# Side-chain replacements in a minibinder against UPF0250 protein E2O54_03995

Target, UPF0250 protein E2O54_03995 from a Gammaproteobacteria bacterium: MSDQQSPRIEFPCDYPIKIVGENRADFITKVVEVTRRHAPEVTLAQVRVRNSREGNYASVTITIRATGEAQLKRLHADLQTYAAVRLVL

Starting minibinder, 88 residues: SLQLILMFFFFLDEDNNVEDVEEVDSYVKVKKGKNPSEKTLKKEGKKGLKEVKKKKKIDLDKYKIVVNFYAVDKKGKEKKILQMPLFN

Predicted structure:
């Protein structure tokens, strides 16, 4: 059985990182600020937001120019330091 | 020792947008100073998901499910210890 589930990412690429967290007033601004520390090219044009059904959570999609796995790991770790951030995909 | 574990169940659509989030608490027996094992957390996650399904009538086949586990200390401070998918 040759069922391989590990996608190979070739860098640089456009990478849509998904951040799910508590839907508070500063959430989107904070997530964008953190992301720009690792991907300075990001502006609001690369950001999409969708609220959960009850509105208590938000999904923020930020498309970045990903340059390598190390960048993504550092960004992922940095995002997780903020209490409102609950899930990073 | 009993460790308070907080679980967040994220119900995601095909584009990984969050549709619903459900919170479940659990106490898990641990050795002093240690986190629960991943195997123990997976077992608690499956148990918690059954509770959520019973209460909310959620169609599990409709969503991708991710659970986050937090260890909660006596002061209420949360430390994320595991993120894992729960299939189908």
């Amino acid at each position: 059985m040759s069922d391989q589930q590990s996608p190979r990412i070739e860098f640089p690429c456009d990478y849509p990182i998904k951040i799910v967290g508590e839907n508070r007033a500063d959430f989107i601004t904070k997530v964008v600020e953190v992301t720009r520390r690792h991907a300075p090219e990001v502006t609001l044009a690369q950001v999409r937001v969708r609220n959960s059904r009850e509105g208590n959570y938000a999904s923020v999609t930020i498309t970045i120019r990903a340059t390598g796995e190390a960048q993504l790991k550092r960004l992922h770790a940095d995002l997780q330091t903020y209490a409102a951030v609950r899930l990073v995909l | 020792s009993l460790q308070l574990i907080l679980m967040f169940f994220f119900f995601l659509d095909e584009d990984n947008n969050v549709e619903d989030v459900e919170e479940v608490d659990s106490y898990v027996k641990v050795k002093k100073g240690k986190n629960p094992s991943e195997k123990t957390l997976k077992k608690e996650g499956k148990k918690g998901l059954k509770e959520v399904k019973k209460k909310k009538k959620i169609d599990l086949d409709k969503y991708k499910i991710v659970v986050n586990f937090y260890a909660v200390d006596k002061k209420g401070k949360e430390k994320k210890i595991l993120q894992m998918p729960l299939f189908n």

The site lay mainly on the target's β-strands. Target V20, Y57, L87 and L89 offered nonpolar surface, while target K18, R50, R86 and the loop residue R53 supplied positive charge. The binder met them with four strands and the loop joining strands 1 and 2.

All structures and binding effects here were computed, not measured, and may be mistaken. Each round was compared with the baseline, the best design up to that point. Residues belong to the binder unless marked as the target's.

## 1. S1G and Q83E

S1G with Q83E was predicted to be neutral, and the starting design remained the baseline. Position 1 made no lasting contact with the target in either form. On strand 4, E83 lay against target L87 as the glutamine had, suggesting that this contact tolerated a negative charge on a similarly shaped side chain.

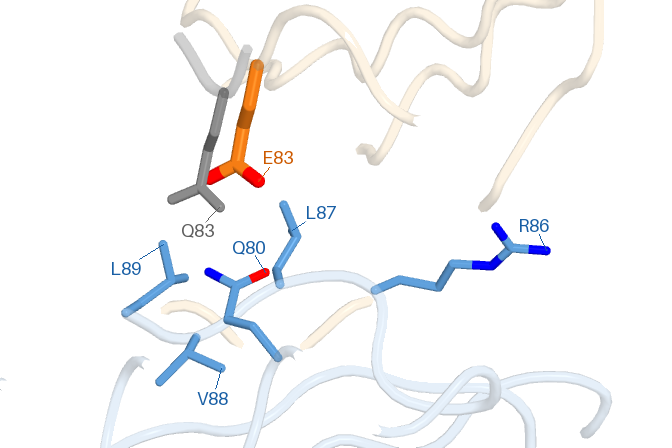
Q83E beside target Q80, R86, L87, V88 and L89, with the old side chain gray, the new one orange and target residues blue. Dashes in these pictures mark polar contacts in a single prediction; the description keeps to bonds found in a majority of the models.

## 2. F8L and V18K

F8L with V18K ranked far worse and was discarded. In the loop, V18 had nestled against target V20, S52 and Y57, with a backbone hydrogen bond to target S59. K18 only grazed target R50. On strand 1, L8 kept the contact with target R86 and added target Y57. Lysine, poorly suited to a partly nonpolar patch among basic residues, was the likelier cause, although it was not tested alone.

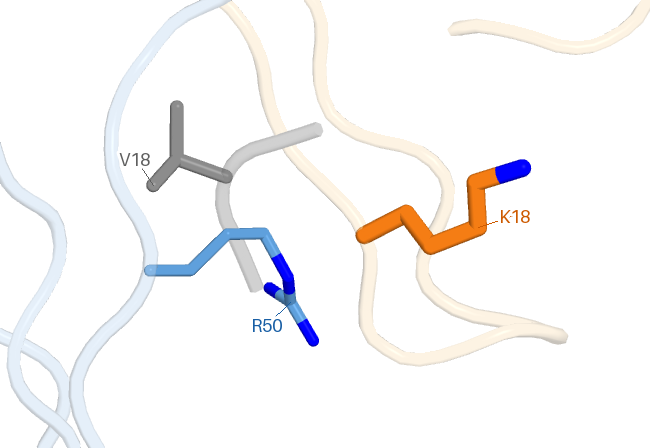
V18K near target R50, with the old binder superimposed on the new pose.

## 3. N17E and K56Y

With N17E and K56Y, the modelled interaction got weaker, and neither was kept. N17 had hydrogen-bonded to target K18 and rested against target R50 and S59. E17 instead formed salt bridges with target K18 and R48, while neighboring V18 lost its hold on target S52 and S59. Loop residue 56 traded a salt bridge with target E54 for a hydrogen bond. The new charge pairs may not have compensated for a less well seated loop.

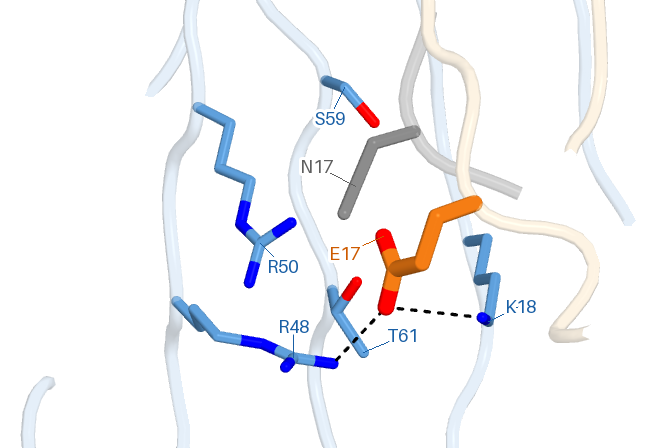
N17E with target K18, R48, R50, S59 and T61.

## 4. V21I and K80I

V21I and K80I came out far behind in the prediction and were dropped. On strand 2, I21 still touched target Y57. On strand 4, isoleucine could not reproduce the hydrogen bond from K80 to target Q80. The loop also lost the salt bridge from D13 to target R50 and side-chain contacts with target S52 and S59, so the penalty may have extended beyond the replaced positions.

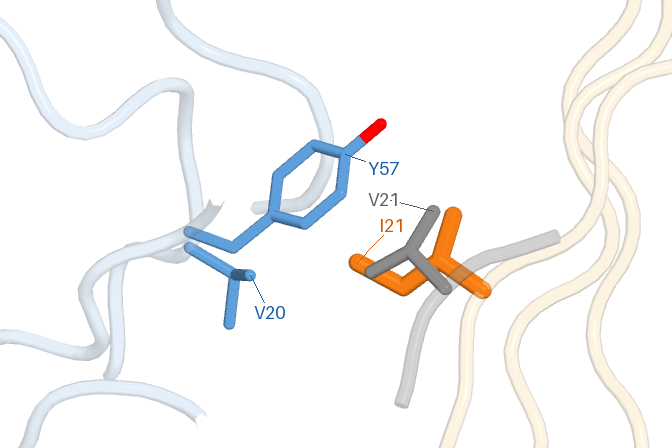
V21I with target V20 and Y57.

## 5. N16H and E78P

N16H with E78P ranked about the same, leaving the baseline in place. H16 took over the loop asparagine's contacts with target K18 and L89. P78, on strand 4, gave up a salt bridge with target R86, and F8 and Y70 also parted from that arginine. F10 gained target Y57 and V18 gained target A58. Either the lost contacts mattered little or the gains offset them.

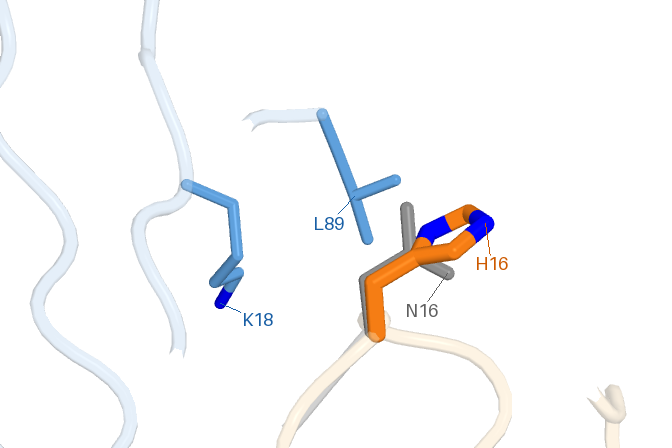
N16H with target K18 and L89.

## 6. L12F and E19R

L12F and E19R were predicted to be strongly deleterious and were not retained. F12, on strand 1, reached target L89 as well as L87. R19, on strand 2, kept the backbone hydrogen bond to target R53, but lost the salt bridge with target R50 and brought positive charge close to target R53. N16 also lost its packing against target K18 and L89. Charge repulsion and crowding by the larger ring were both plausible causes.

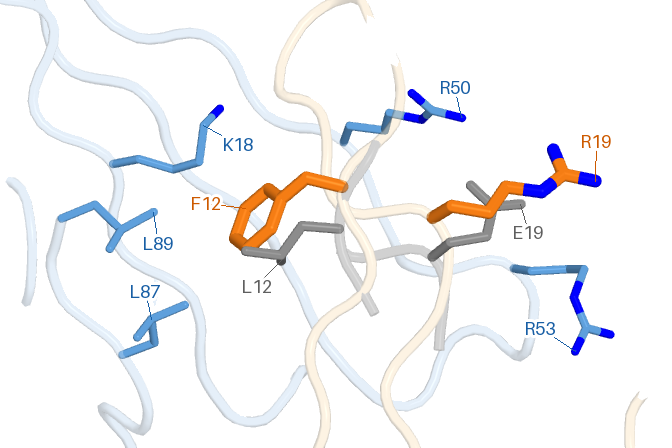
E19R and L12F with target K18, R50, R53, L87 and L89.

## 7. V18L and V21I

V18L with V21I ranked worse, so the baseline stood. L18 touched target V20 and S59 but lost target S52, Y57 and the backbone hydrogen bond to target S59. I21 stayed against target Y57. D13 and N17 both let go of target R50. Each replacement added just one carbon, suggesting that shape mattered here as well as hydrophobicity.

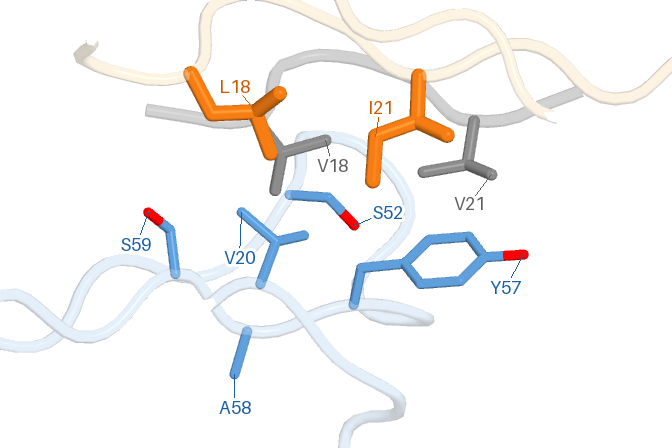
V18L and V21I with target V20, S52, Y57, A58 and S59.

## 8. E19H and V21I

The modelled interaction weakened once E19H and V21I were introduced, and the pair was set aside. H19 kept neither the salt bridge with target R50 nor the backbone pairing with target R53. I21 again met target Y57, and D13 and N17 again lost target R50. New contacts from F8 and E23 to target Y57, and from L12 to target L89, apparently did not make up the difference.

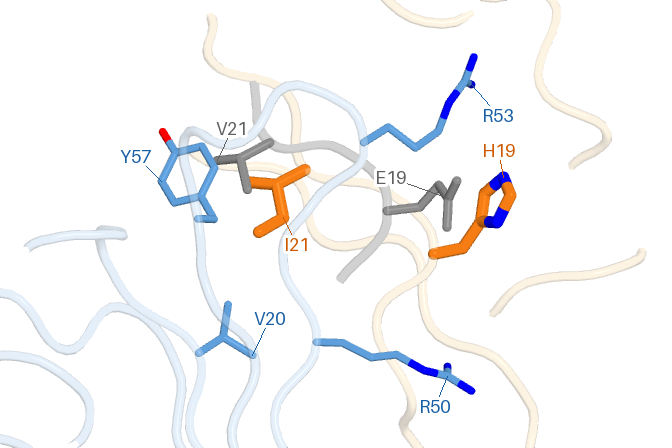
E19H and V21I with target V20, R50, R53 and Y57.

## 9. F8E and V18L

F8E with V18L fell behind in the prediction and was not adopted. E8 gained a salt bridge with target R86 and a hydrogen bond to target Y57. L18 repeated the pattern of round 7, including the lost backbone bond to target S59 and the loop's release of target R50. This recurrence with a different partner suggested that leucine fitted the loop poorly.

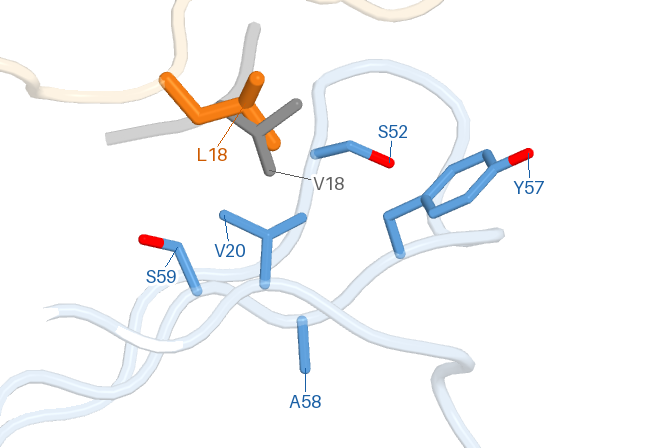
V18L with target V20, S52, Y57, A58 and S59.

## 10. N16I and D20E

N16I and D20E ranked far worse and were rejected. In the baseline, N16 lay against target K18 and L89, and D20, on strand 2, formed a salt bridge with target R53 near the like-charged target E54. The variant could not be placed reliably on the target, so its contacts offered no explanation. A β-branched isoleucine might have strained the loop, but this remained conjecture.

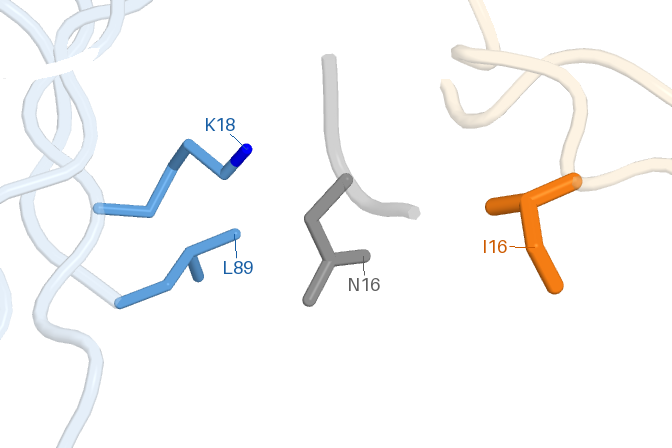
N16I with target K18 and L89, the variant superimposed on the baseline's pose.

## 11. F8V and E78Y

F8V with E78Y was predicted to be deleterious, and the baseline was unchanged. Neither new side chain engaged the target steadily, so target R86 lost both the ring of F8 and the charge of E78, while F10 gained target Y57. Similar losses had been tolerated in round 5, so these contacts alone did not explain the result.

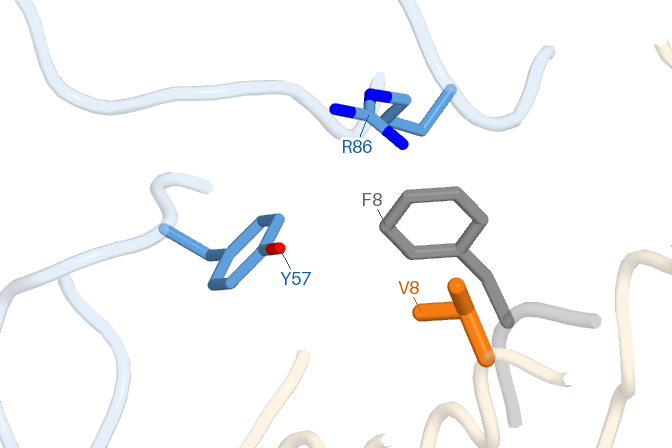
F8V with target Y57 and R86.

## 12. N16D and V66S

N16D and V66S left the modelled interaction essentially unchanged and were not carried forward. D16, close to asparagine in shape, stayed against target K18 and L89. On strand 3, S66 still touched target L87 despite being smaller and more polar than valine. Both positions seemed to allow some change in chemistry.

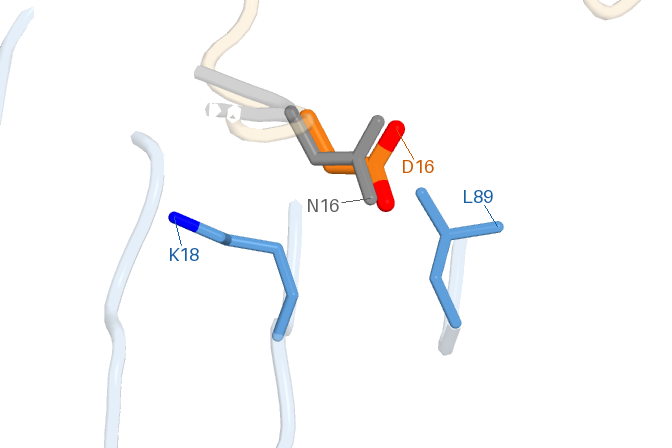
N16D with target K18 and L89.

## 13. N16Q and V18S

N16Q with V18S came out far behind in the prediction and was discarded. No dependable bound arrangement emerged, so new contacts could not be assigned. Serine lacked the nonpolar bulk that V18 had set against target V20 and Y57, while glutamine lengthened the side chain beside target K18 and L89. The result was consistent with a preference for valine at 18, although N16Q could also have contributed.

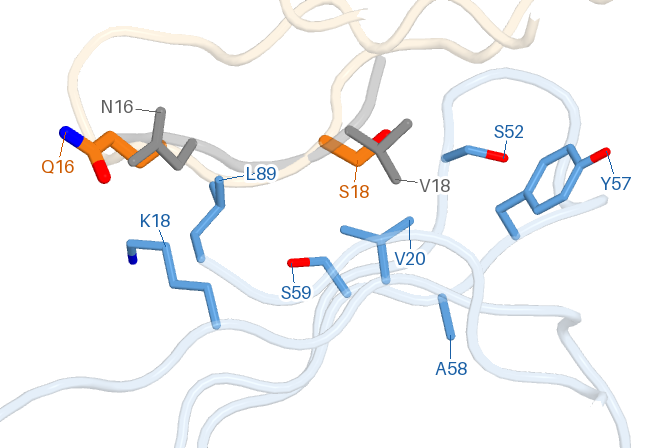
V18S and N16Q with target K18, V20, S52, Y57, S59 and L89, the variant superimposed on the baseline's pose.

## 14. F10Y and N68H

After F10Y and N68H, the modelled interaction was much weaker, and neither was kept. Y10, on strand 1, retained contact with target V20, R86 and L87. H68, on strand 3, kept the hydrogen bond to the backbone of target R86 and added target L87. However, N17 and V18 lost target S59, and V18 lost target S52. Extra bulk, or a hydroxyl against nonpolar surface, may have shifted the binder enough to unseat the loop.

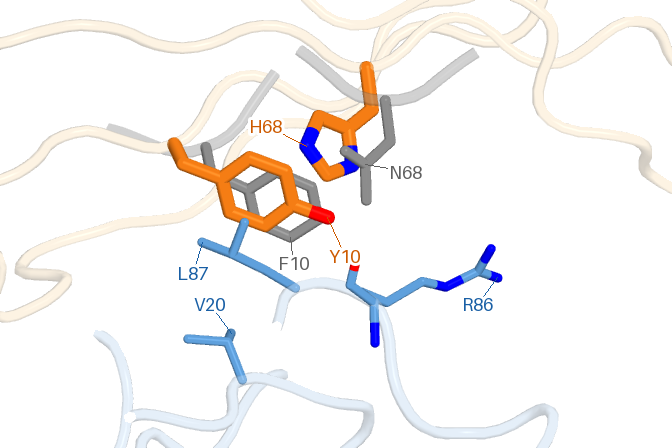
F10Y and N68H with target V20, R86 and L87.

## 15. D15E and E19D

D15E with E19D came out ahead in the prediction and became the new baseline. Both replacements preserved negative charge. In the loop, E15 kept the backbone hydrogen bond to target K18. The shorter D19 kept its backbone pairing with target R53 but showed no salt bridge with target R50, and V18 lost target S52. K56 no longer sat near the like-charged target R53, though that had also happened in neutral rounds. The contacts did not clearly account for the gain, and neither replacement could be credited alone.

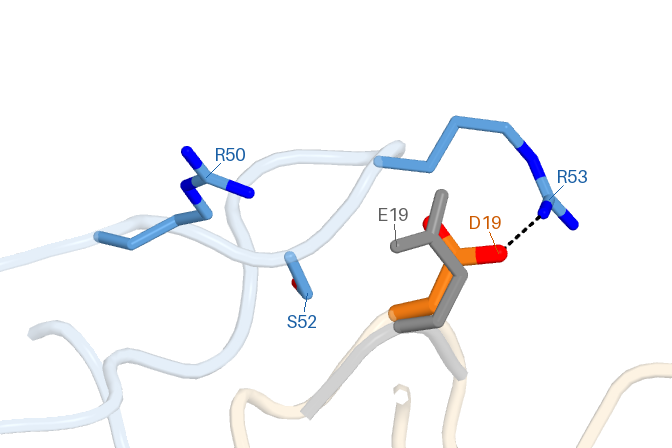
E19D with target R50, S52 and R53.

## 16. D19E and Y70A

D19E with Y70A ranked worse than the new baseline, which therefore kept D19 and Y70. The restored glutamate retained the backbone bond to target R53 and added a salt bridge to it. On strand 3, alanine removed the tyrosine's hydrogen bond to target R86, and K80 shifted from the backbone of target R86 to that of target Q80 and Y82. The cost could have come from the reversal at 19, the loss of the tyrosine, or both.

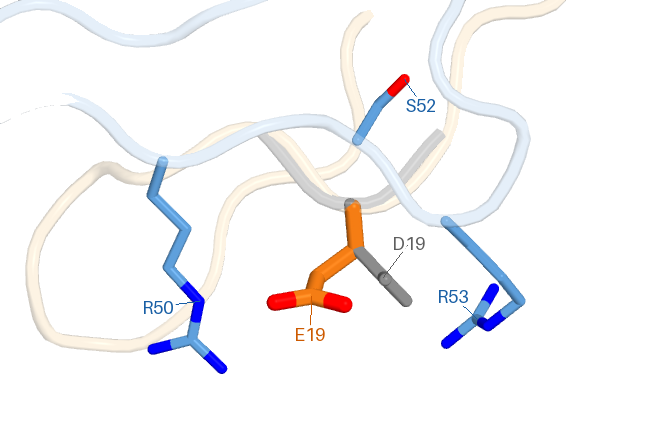
D19E with target R50, S52 and R53.

## 17. E22S and K75D

E22S and K75D were predicted to be beneficial, and both entered the baseline. Neither position 22, on strand 2, nor position 75, in a loop, had a persistent target contact before or after. Direct contacts therefore did not explain the gain. An effect on the binder's own fold or on longer-range electrostatics was possible.

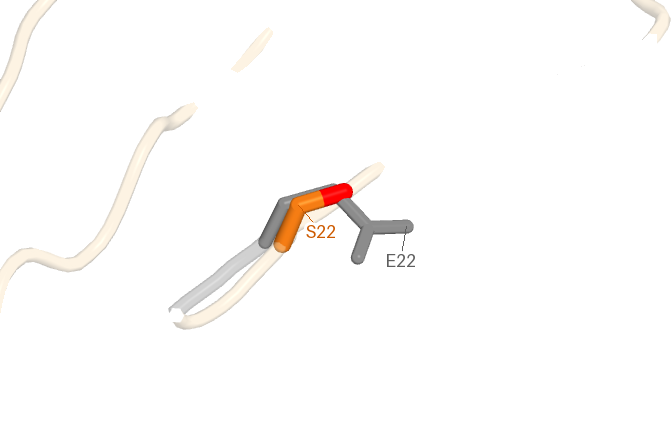
E22S, with no target residue close enough to be drawn.

## The best design and what the target favored

The best design came from round 17. It carried D15E, E19D, E22S and K75D, ranked better than the start and had a confidently predicted interface, in which D19 did form a salt bridge with target R50.

Final sequence: SLQLILMFFFFLDEENNVDDVSEVDSYVKVKKGKNPSEKTLKKEGKKGLKEVKKKKKIDLDKYKIVVNFYAVDKDGKEKKILQMPLFN

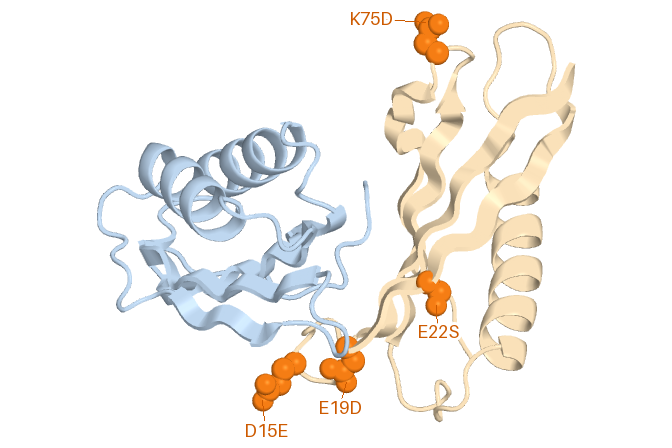
The whole final complex, with the target pale blue, the binder pale orange and side chains that differ from the start as orange spheres.

The predictions favored a binder that seated residues 13 to 19 closely against target K18, V20, R50, R53, Y57 and S59. Because replacements came in pairs, preferences at single positions remained inferences. Position 18 favored a compact, nonpolar valine, with its backbone bonded to target S59. Designs carrying lysine, leucine or serine there all fell behind. Asparagine suited 17, and the best design had acidic residues at 13, 15 and 19, with glutamate at 15 and aspartate at 19 as the preferred pair. Position 16 accepted asparagine, histidine or aspartate.

Beside the loop, the predictions favored keeping F10 against target V20, Y57, R86 and L87, L12 against target L87, and V21 against target Y57. N68, Y70 and K80 supplied hydrogen bonds around target R86, while positions 66 and 83 tolerated the polar replacements tried.

The modelled results argued against positive charge at 18 or 19, histidine at 19, isoleucine or glutamine at 16, and extra bulk at 10, 12, 18 or 21. Added salt bridges brought no predicted gain when the loop's fit was lost along the way.